# Antibody substitutions at a helical site on a DUF433 protein

A leucine on a helix, approached by both antibody chains, marked the site on the target, a DUF433 domain-containing protein from the Terrabacteria group. All structures and binding changes here came from a computational model that assessed predicted interfaces; none was measured.

Target: MAISPTMDALIEQNSKLRGGRPLIAGTGTTVRTIVGLYKLGLVPEEIAVQLPHLSLAQIYAGLTYYHLHVDAVEADILADAEAQLMAQASQTNDAR

Starting antibody Fv: VH: QVQLQESGPGLVKPSQTLSLTCSFSGFKRDTIDTLRGWIRQPSGKGLEWLAYITLNDLTGYNPSLKSRLTISKDTSKNQVSLKITSVTAADTAVYFCARGYYYRLLYWGQGTLVTVSS VL: DIQMTQSTSSLSASVGDRVTITCRASQRINGDVAWYQQKPGKAVKLLIYYTKLLISGVPSRFSGSGSGTDYTLTISSLQQEDFATYFCQQKSGRSLTFGQGTKLEIK

Backbone model:
């Protein structure tokens, strides 16, 4: 019997989960979350401390997925940041 | 209707510690990758990043200043504070606080002037 | 330690001009470069994320490009409201570094 954990098996997308954003398979953790910590300057071992429910293999898979799909993941990061913002106009209108 | 408001002393004597506080209101809760931090700008000069802190207390400091800097947060008050020890005239600047999502400083305060003078 | 250099500190231009502002990193970076606009009395505004992605509400006359060490902000047809100081910024690891700024002035 072969064990066949491919890189693809570690990442899943389901249009009904998190808007179809790439997830670490079997978890609710998005690739974007791993990328967020990576962009803070954490190495994968430090990311594992922050996300203790993930294995190091899952963290490397998320980072590999990011580097293979940089434009898509960066667009997701931007879209989520804009959805979380109150409004860009509030920053410009709020001189207080 | 988000707000960032800097609060600081205006005037500090050399060798003292400069303390700044930024209050945040109207923001959604931080995520693990939200940054809150400080930037300064001496008169007529460029922007200089100082420090940031995250939800899980990860910090980053400007390496040229890190021995003098301490960033901290008070979650119950939605505040982030910066201390700069042993100030000199070179620390005179407008100090901005900022909040970033995903590593970009998307929201900035209006800044508060701090003058270091005898 | 990665430095960002904006070699032009001041640039004069007229409404309608195409303006290019450059920023150079001291070593290759991964394109995680942002551009900010600063006007007196106004909060600093993020314009461009990740070299080329415009923040919502930023006019399409703004664009960014670059790779490796060289990054640019371009305003295709300058408007009255675009006279400001522009800063590039990079993030690599835990280092956040701004360029010195380029002040765009009315000719």
């Amino acid at each position: 019997m072969a064990i066949s954990p491919t890189m693809d098996a570690l990442i899943e997308q389901n249009s009904k989960l998190r808007g179809g954003r790439p997830l670490i398979a079997g978890t609710g953790t998005t690739v974007r979350t791993i990328v967020g910590l990576y962009k803070l300057g954490l190495v994968p071992e430090e990311i594992a401390v922050q996300l203790p429910h993930l294995s190091l293999a899952q963290i490397y898979a998320g980072l590999t997925y990011y580097h293979l799909h940089v434009d898509a993941v960066e667009a997701d990061i931007l879209a989520d940041a804009e959805a979380q913002l109150m409004a860009q106009a509030s920053q410009t209108n709020d001189a207080r | 209707q988000v707000q960032l408001q800097e609060s600081g002393p205006g005037l500090v004597k050399p060798s003292q510690t400069l303390s700044l506080t930024c209050s945040f209101s109207g923001f959604k809760r931080d995520t693990i990758d939200t940054l809150r931090g400080w930037i300064r700008q001496p008169s007529g000069k460029g922007l200089e990043w100082l420090a940031y802190i995250t939800l899980n207390d990860l910090t980053g400091y400007n390496p040229s200043l890190k021995s003098r800097l301490t960033i901290s947060k008070d979650t119950s008050k939605n505040q982030v504070s910066l201390k700069i020890t042993s100030v000199t005239a070179a620390d005179t600047a407008v100090y901005f606080c900022a909040r970033g999502y995903y590593y970009r400083l998307l929201y900035w305060g209006q800044g508060t002037l701090v003058t270091v003078s005898s | 330690d990665i430095q960002m250099t904006q070699s032009t500190s001041s640039l004069s231009a007229s409404v309608g001009d195409r303006v290019t502002i450059t920023c150079r990193a001291s070593q290759r970076i991964n394109g995680d470069v942002a551009w900010y606009q600063q006007k007196p009395g106004k909060a600093v505004k993020l314009l461009i994320y990740y070299t080329k992605l415009l923040i919502s509400g930023v006019p399409s006359r703004f664009s960014g490009s670059g790779s490796g060490t060289d990054y640019t902000l371009t305003i295709s047809s300058l408007q009255q409201e675009d006279f400001a100081t522009y800063f590039c910024q990079q993030k690599s690891g835990r280092s956040l570094t701004f360029g010195q700024g380029t002040k765009l002035e009315i000719k």

HC and LC mark the antibody's heavy and light chains, and residues with neither label belong to the target. Numbering is sequential along each chain. Each step was compared with the parent, the best design up to then.

## 1. HC p.Ile32Asp and HC p.Tyr102Glu

HC Ile32 had rested on target Leu37, while HC Tyr102 had hydrogen-bonded to Arg32 and lain against Ile77. Predicted binding was far weaker, and the parent stayed. The variant could not be placed reliably; trading two packing side chains for carboxylates, which are costly to bury, was a plausible cause.

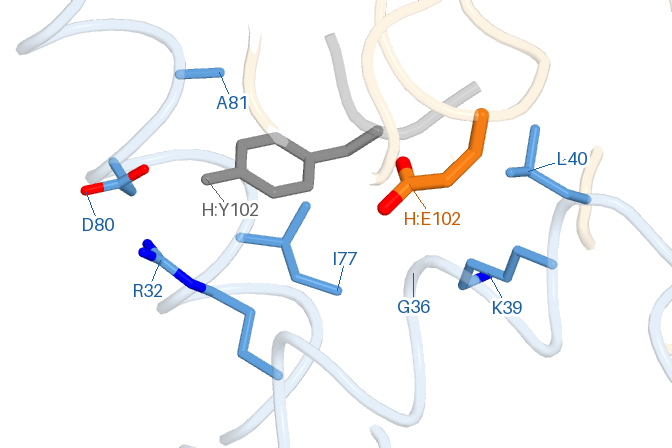
HC p.Tyr102Glu laid onto the parent's pose near Arg32 and Ile77, with the old side chain gray, the new one orange and target residues blue. Only one of the repeated predictions is pictured each time, with dashes for its possible hydrogen bonds; some don't hold up in repeat predictions, and the text doesn't count them.

## 2. HC p.Tyr101Glu and HC p.Tyr103Ser

HC Tyr101 had touched Gln84, and HC Tyr103 had packed against Lys39 and Leu40, hydrogen-bonding to their backbone. The variant scored level with the parent and was set aside. HC Glu101 formed a salt bridge with Arg32, perhaps compensating for HC Ser103, which made no lasting contact.

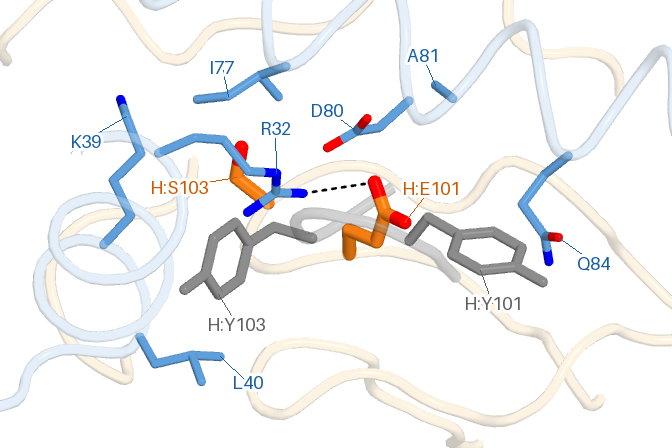
HC p.Tyr101Glu and HC p.Tyr103Ser with Arg32, Lys39, Leu40 and Gln84.

## 3. HC p.Leu58Gly and HC p.Tyr103Arg

HC Leu58 had covered Leu40 and Leu42, and HC Tyr103 had met Lys39 and Leu40. The result was a predicted loss, so neither substitution was kept. No dependable pose emerged, but glycine presumably gave up hydrophobic packing, and arginine may have been repelled by Lys39.

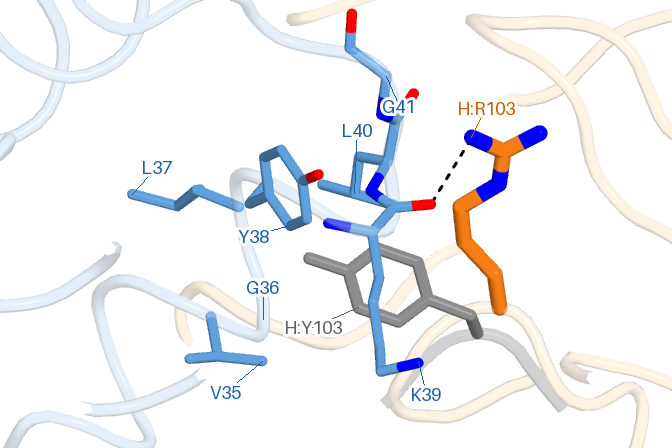
HC p.Tyr103Arg near Lys39 and Leu40.

## 4. HC p.Thr31Asp, HC p.Tyr103Pro and HC p.Leu106Val

Of the old residues, only HC Tyr103 had steadily engaged the target, at Lys39 and Leu40. Predicted affinity increased, and this variant became the parent. HC Asp31 paired with Arg32 despite nearby Asp80, HC Val106 met Ala81, and HC Arg29 gained a salt bridge to Asp80. These contacts may have outweighed those surrendered by HC Pro103, though no substitution was isolated.

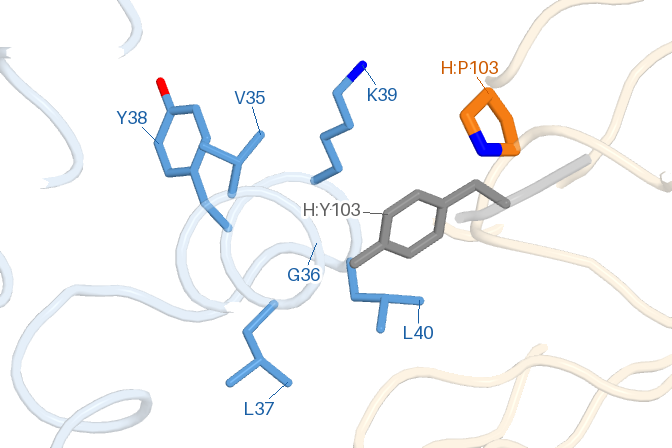
HC p.Tyr103Pro near Gly36, Lys39 and Leu40.

## 5. HC p.Tyr102Val and LC p.Tyr50Thr

HC Tyr102 now lay against Lys39 and Leu40, and LC Tyr50 against Val70 and Glu74. Predicted binding hardly moved, leaving the parent in place. HC Val102 kept both partners, suggesting that this packing needed no ring, while LC Thr50 only grazed Glu74.

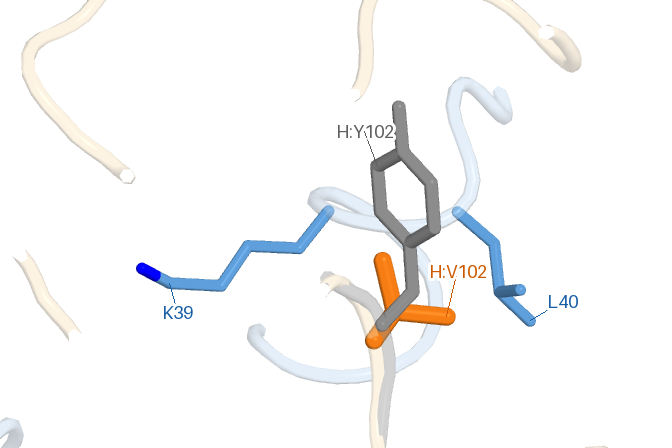
HC p.Tyr102Val beside Lys39 and Leu40.

## 6. LC p.Ile55Val and LC p.Ser56Ala

LC Ile55 had touched Leu78, and the backbone of LC Ser56 had hydrogen-bonded to Glu82. With no clear predicted change, the parent stood. LC Val55 still reached Leu78, whereas LC Ala56 merely brushed Glu82. New packing by HC Val106 on Leu78 may have helped offset that.

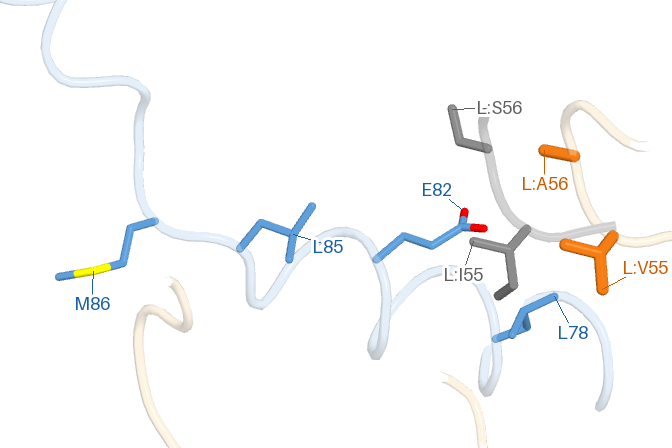
LC p.Ile55Val and LC p.Ser56Ala with Leu78 and Glu82.

## 7. HC p.Tyr101Phe, LC p.Tyr49Phe and LC p.Arg94Tyr

HC Tyr101 had leaned on Arg32, while LC Tyr49 and LC Arg94 had hydrogen-bonded to the backbones of Glu74 and Leu40, respectively. The variant scored about even and was not adopted. HC Phe101 met Ala81, LC Phe49 met Glu74 and Leu78, and LC Tyr94 covered Leu40 and Gly41. Packing apparently made up for the hydrogen bonds.

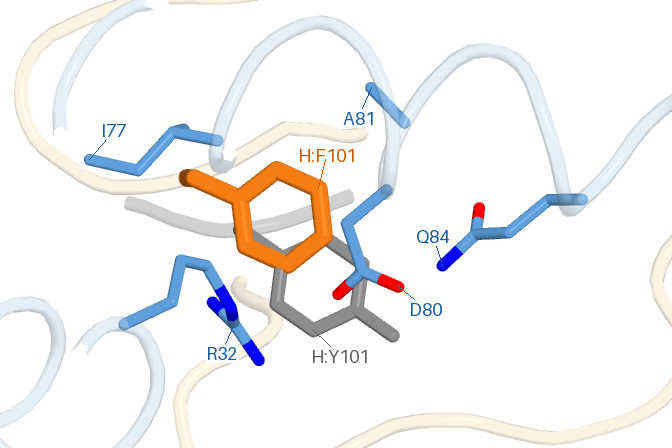
HC p.Tyr101Phe near Arg32 and Ala81.

## 8. LC p.Tyr49His and LC p.Arg94Trp

LC Tyr49 had engaged Glu74 and Leu78, and LC Arg94 the Leu40 backbone. Predicted affinity held steady, and the parent remained. LC His49 hydrogen-bonded to Glu74 and LC Trp94 lay over Leu40 and Gly41, but salt bridges to Glu74 and Asp80 disappeared elsewhere, possibly cancelling any benefit.

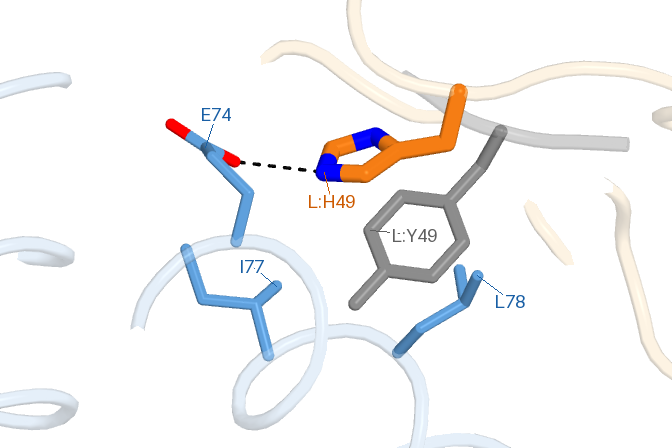
LC p.Tyr49His with Glu74, Ile77 and Leu78.

## 9. HC p.Asn56Ile and HC p.Arg104Tyr

HC Asn56 had hydrogen-bonded to Gln50, and HC Arg104 had paired with Glu74 while close to the like-charged Lys39. Together the substitutions were predicted to boost binding, and they were carried forward. HC Ile56 packed against Gln50, and HC Tyr104 against Ile77 and Leu78, with HC Tyr101 and HC Val106 also reaching Leu78. Better burial of this hydrophobic patch and less repulsion probably contributed, although the two substitutions were never separated.

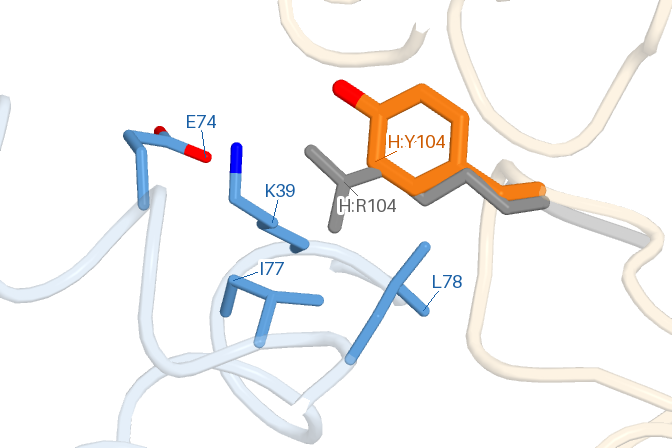
HC p.Arg104Tyr among Lys39, Glu74, Ile77 and Leu78.

## 10. HC p.Asp33Val, HC p.Tyr102Phe and LC p.Tyr50Arg

HC Asp33 had formed a salt bridge with Arg32, HC Tyr102 had covered Lys39 and Leu40, and LC Tyr50 had hydrogen-bonded to Asp71. This variant scored below the parent and was dropped. HC Val33 touched Gly36 and Leu37, HC Phe102 kept its partners, and LC Arg50 paired with Asp71. Losing HC Asp33 or LC Tyr50 seemed the likelier cost, even though HC Asp31 took over the bridge to Arg32.

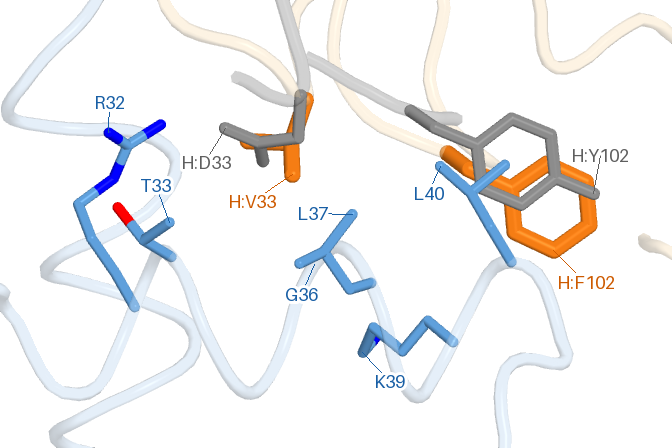
HC p.Asp33Val and HC p.Tyr102Phe with Arg32, Gly36, Lys39 and Leu40.

## 11. HC p.Gly26Lys, HC p.Tyr102Asp and HC p.Tyr104Asp

The HC Gly26 backbone had bonded to Gln84, HC Tyr102 had rested on Lys39 and Leu40, and HC Tyr104 on Ile77 and Leu78. A large predicted loss left the parent unchanged. The pose was uncertain, but as in step 1, carboxylates probably suited the nonpolar surfaces poorly.

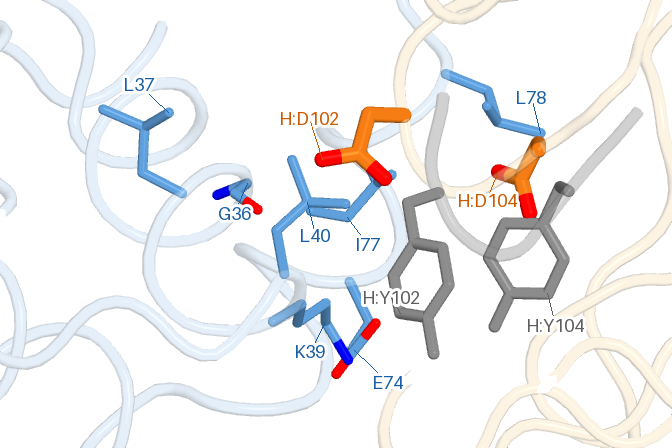
HC p.Tyr102Asp and HC p.Tyr104Asp laid onto the parent's pose near Lys39, Leu40, Ile77 and Leu78.

## 12. HC p.Asp31Pro, HC p.Tyr101Glu and LC p.Ile55Leu

HC Asp31 had sat near Asp80, HC Tyr101 had spanned Arg32, Leu78 and Ala81, and LC Ile55 had touched Glu82. Predicted binding was similar, so the parent was retained. HC Pro31 packed against Asp80 and LC Leu55 added Leu85, perhaps balancing the faint contacts of HC Glu101.

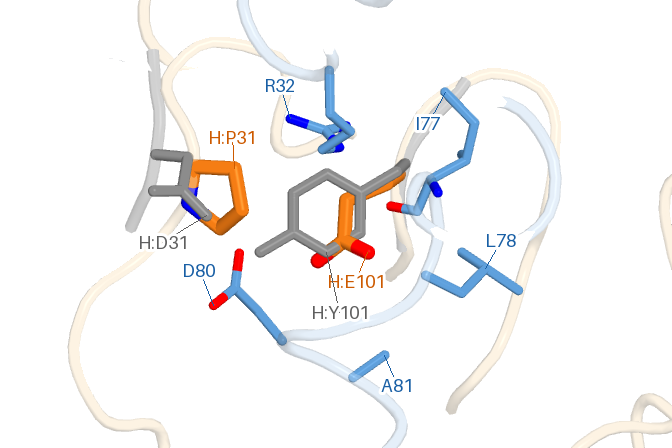
HC p.Tyr101Glu and HC p.Asp31Pro near Arg32, Asp80 and Ala81.

## 13. HC p.Tyr101Glu and HC p.Tyr102Phe

HC Tyr101 had met Arg32, Leu78 and Ala81, and HC Tyr102 had met Lys39 and Leu40. Neither a gain nor a loss was predicted, and the parent stayed. HC Glu101 kept Leu78 and paired with Arg32, apparently a fair trade for the ring. HC Phe102 packed as before, suggesting that the hydroxyl was dispensable.

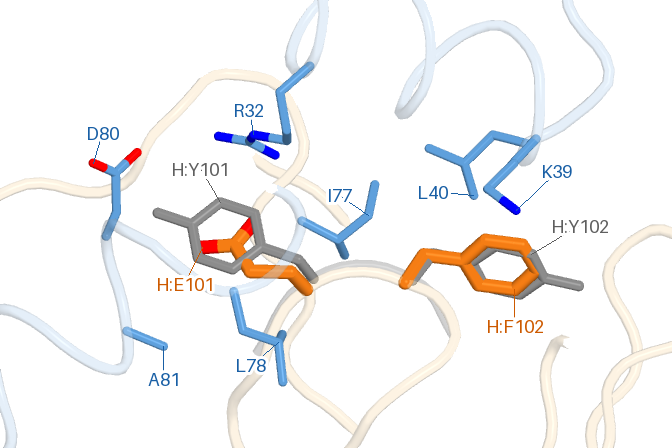
HC p.Tyr101Glu and HC p.Tyr102Phe with Arg32, Lys39, Leu40 and Leu78.

## 14. LC p.Ile55Leu and LC p.Leu96Tyr

LC Ile55 had touched Glu82, whereas LC Leu96 had lacked a stable target partner. The variant scored alongside the parent without replacing it. LC Leu55 added Leu85 and LC Tyr96 remained unengaged. Hydrogen bonds lost at Glu82 and Gln84 may have offset the extra packing.

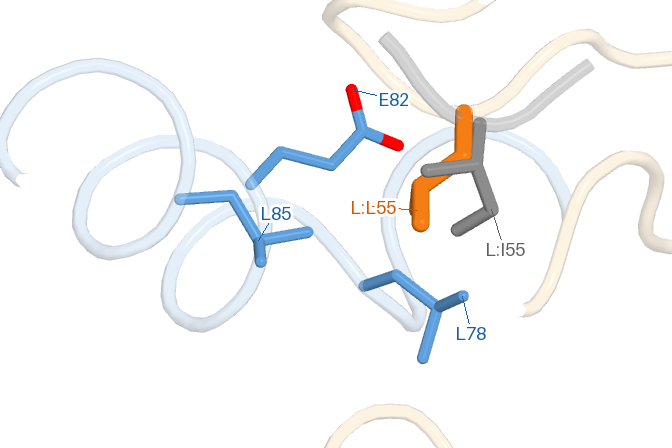
LC p.Ile55Leu with Leu78, Glu82 and Leu85.

## 15. HC p.Tyr101Pro, HC p.Tyr104Ile and LC p.Ile55Met

The two HC tyrosines had together covered Arg32, Ile77, Leu78 and Ala81, with LC Ile55 on Glu82. Predicted affinity decreased, and the variant was discarded. In a shifted pose, HC Pro101 met Ile77 and Ala81 and LC Met55 met Leu78 and Glu82, but HC Ile104 held no contact. The shorter, branched side chain may have lacked the ring's reach.

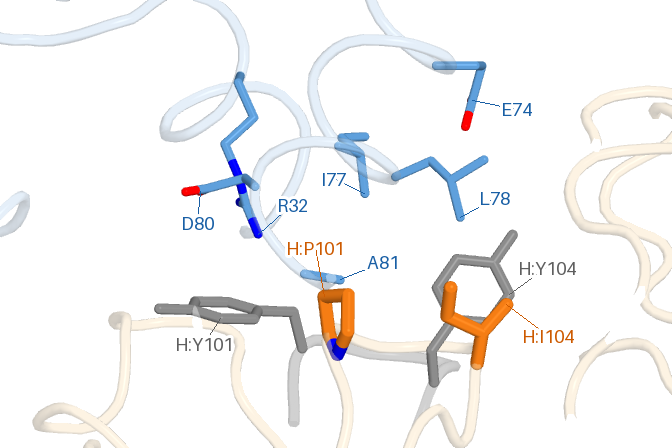
HC p.Tyr101Pro and HC p.Tyr104Ile near Arg32, Ile77, Leu78 and Ala81.

## 16. HC p.Tyr101Leu, LC p.Tyr50His and LC p.Arg94Phe

HC Tyr101 had spanned Arg32, Leu78 and Ala81, LC Tyr50 had engaged Asp71 and Glu74, and LC Arg94 the Leu40 backbone. The combination was predicted to diminish binding and was not kept. HC Leu101 and LC Phe94 both found packing, but LC His50 lost Asp71. That was a plausible cost, since the threonine tolerated in step 5 had replaced a tyrosine not yet bonded to Asp71.

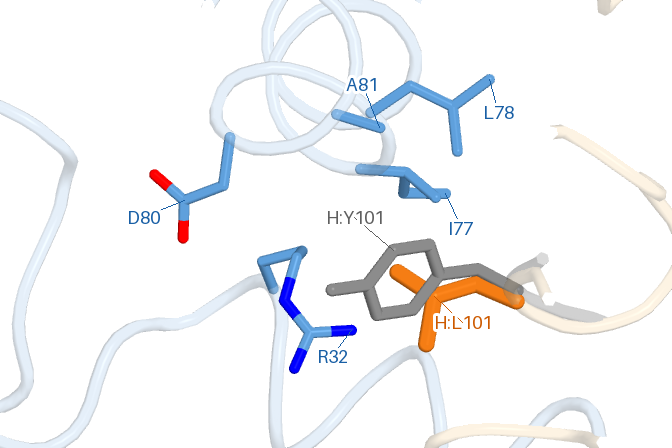
HC p.Tyr101Leu with Arg32, Ile77 and Leu78.

## 17. HC p.Tyr102Phe and LC p.Ile55Leu

HC Tyr102 had lain on Lys39 and Leu40, and LC Ile55 on Glu82. Predicted binding was essentially unchanged, and the parent stood. Both conservative replacements preserved those contacts, and the reach of LC Leu55 to Leu85 apparently added little.

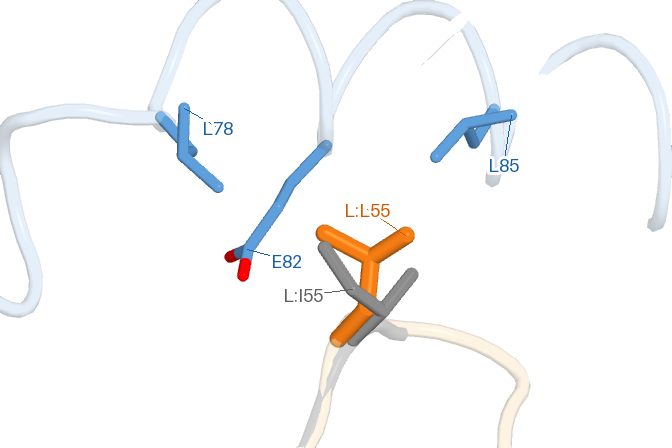
LC p.Ile55Leu beside Glu82 and Leu85.

## 18. HC p.Leu35Ile, HC p.Tyr101Glu and LC p.Ile55Leu

HC Leu35 had made no consistent contact, HC Tyr101 had touched Arg32, Leu78 and Ala81, and LC Ile55 had touched Glu82. The variant scored on a par with the parent, which was retained. HC Ile35 stayed unengaged and LC Leu55 added Leu85. HC Glu101 paired with Arg32, again seeming to replace packing with charge attraction.

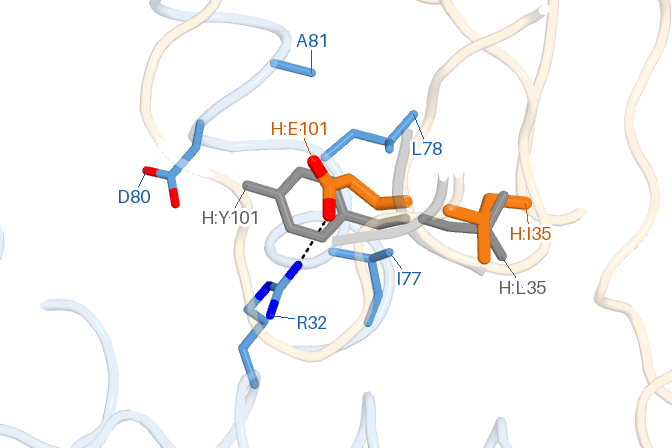
HC p.Tyr101Glu and HC p.Leu35Ile with Arg32, Leu78 and Ala81.

## The final design and what the target wanted

The best design came from step 9, and its predicted binding was far stronger than the start's, with a confidently modelled interface. It carried p.Thr31Asp, p.Asn56Ile, p.Tyr103Pro, p.Arg104Tyr and p.Leu106Val, all in HC.

Final antibody Fv: VH: QVQLQESGPGLVKPSQTLSLTCSFSGFKRDDIDTLRGWIRQPSGKGLEWLAYITLIDLTGYNPSLKSRLTISKDTSKNQVSLKITSVTAADTAVYFCARGYYPYLVYWGQGTLVTVSS VL: DIQMTQSTSSLSASVGDRVTITCRASQRINGDVAWYQQKPGKAVKLLIYYTKLLISGVPSRFSGSGSGTDYTLTISSLQQEDFATYFCQQKSGRSLTFGQGTKLEIK

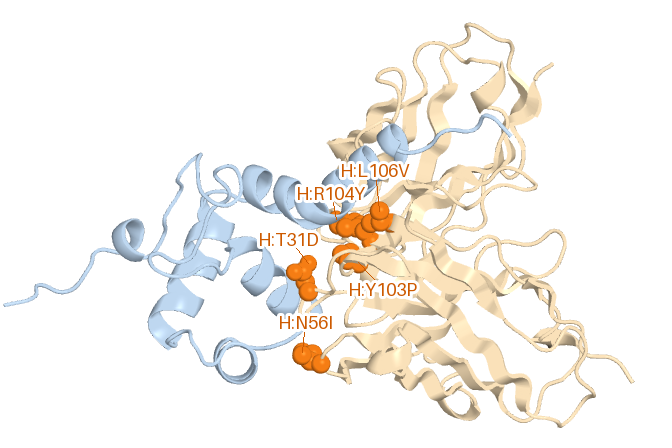
The whole final complex, with the target pale blue, the binder pale orange and side chains that differ from the start as orange spheres.

The predictions favored covering two hydrophobic patches. Ile77, Leu78 and Ala81 were served by an aromatic ring at HC 104 and valine at HC 106. Leu37, Leu40 and Leu42 suited nonpolar side chains at HC 32, HC 58 and HC 102, the last accepting tyrosine, phenylalanine or valine, while HC Ile56 covered Gln50.

Around these patches, the favored design matched polar groups: HC Asp33 with Arg32, LC Asp32 with Lys39, and LC Tyr50 and LC Lys52 with Asp71. HC 101 accepted either a ring or a glutamate near Arg32, LC 55 tolerated similar aliphatic residues, and HC 103 needed no direct contact.

Because substitutions always came in groups, the cautions are inferences. The predictions argued most strongly against acidic residues at HC 32, HC 102 and HC 104. They also disfavored combinations that shrank HC 58 or HC 104, or that removed the hydrogen bond from LC Tyr50 to Asp71.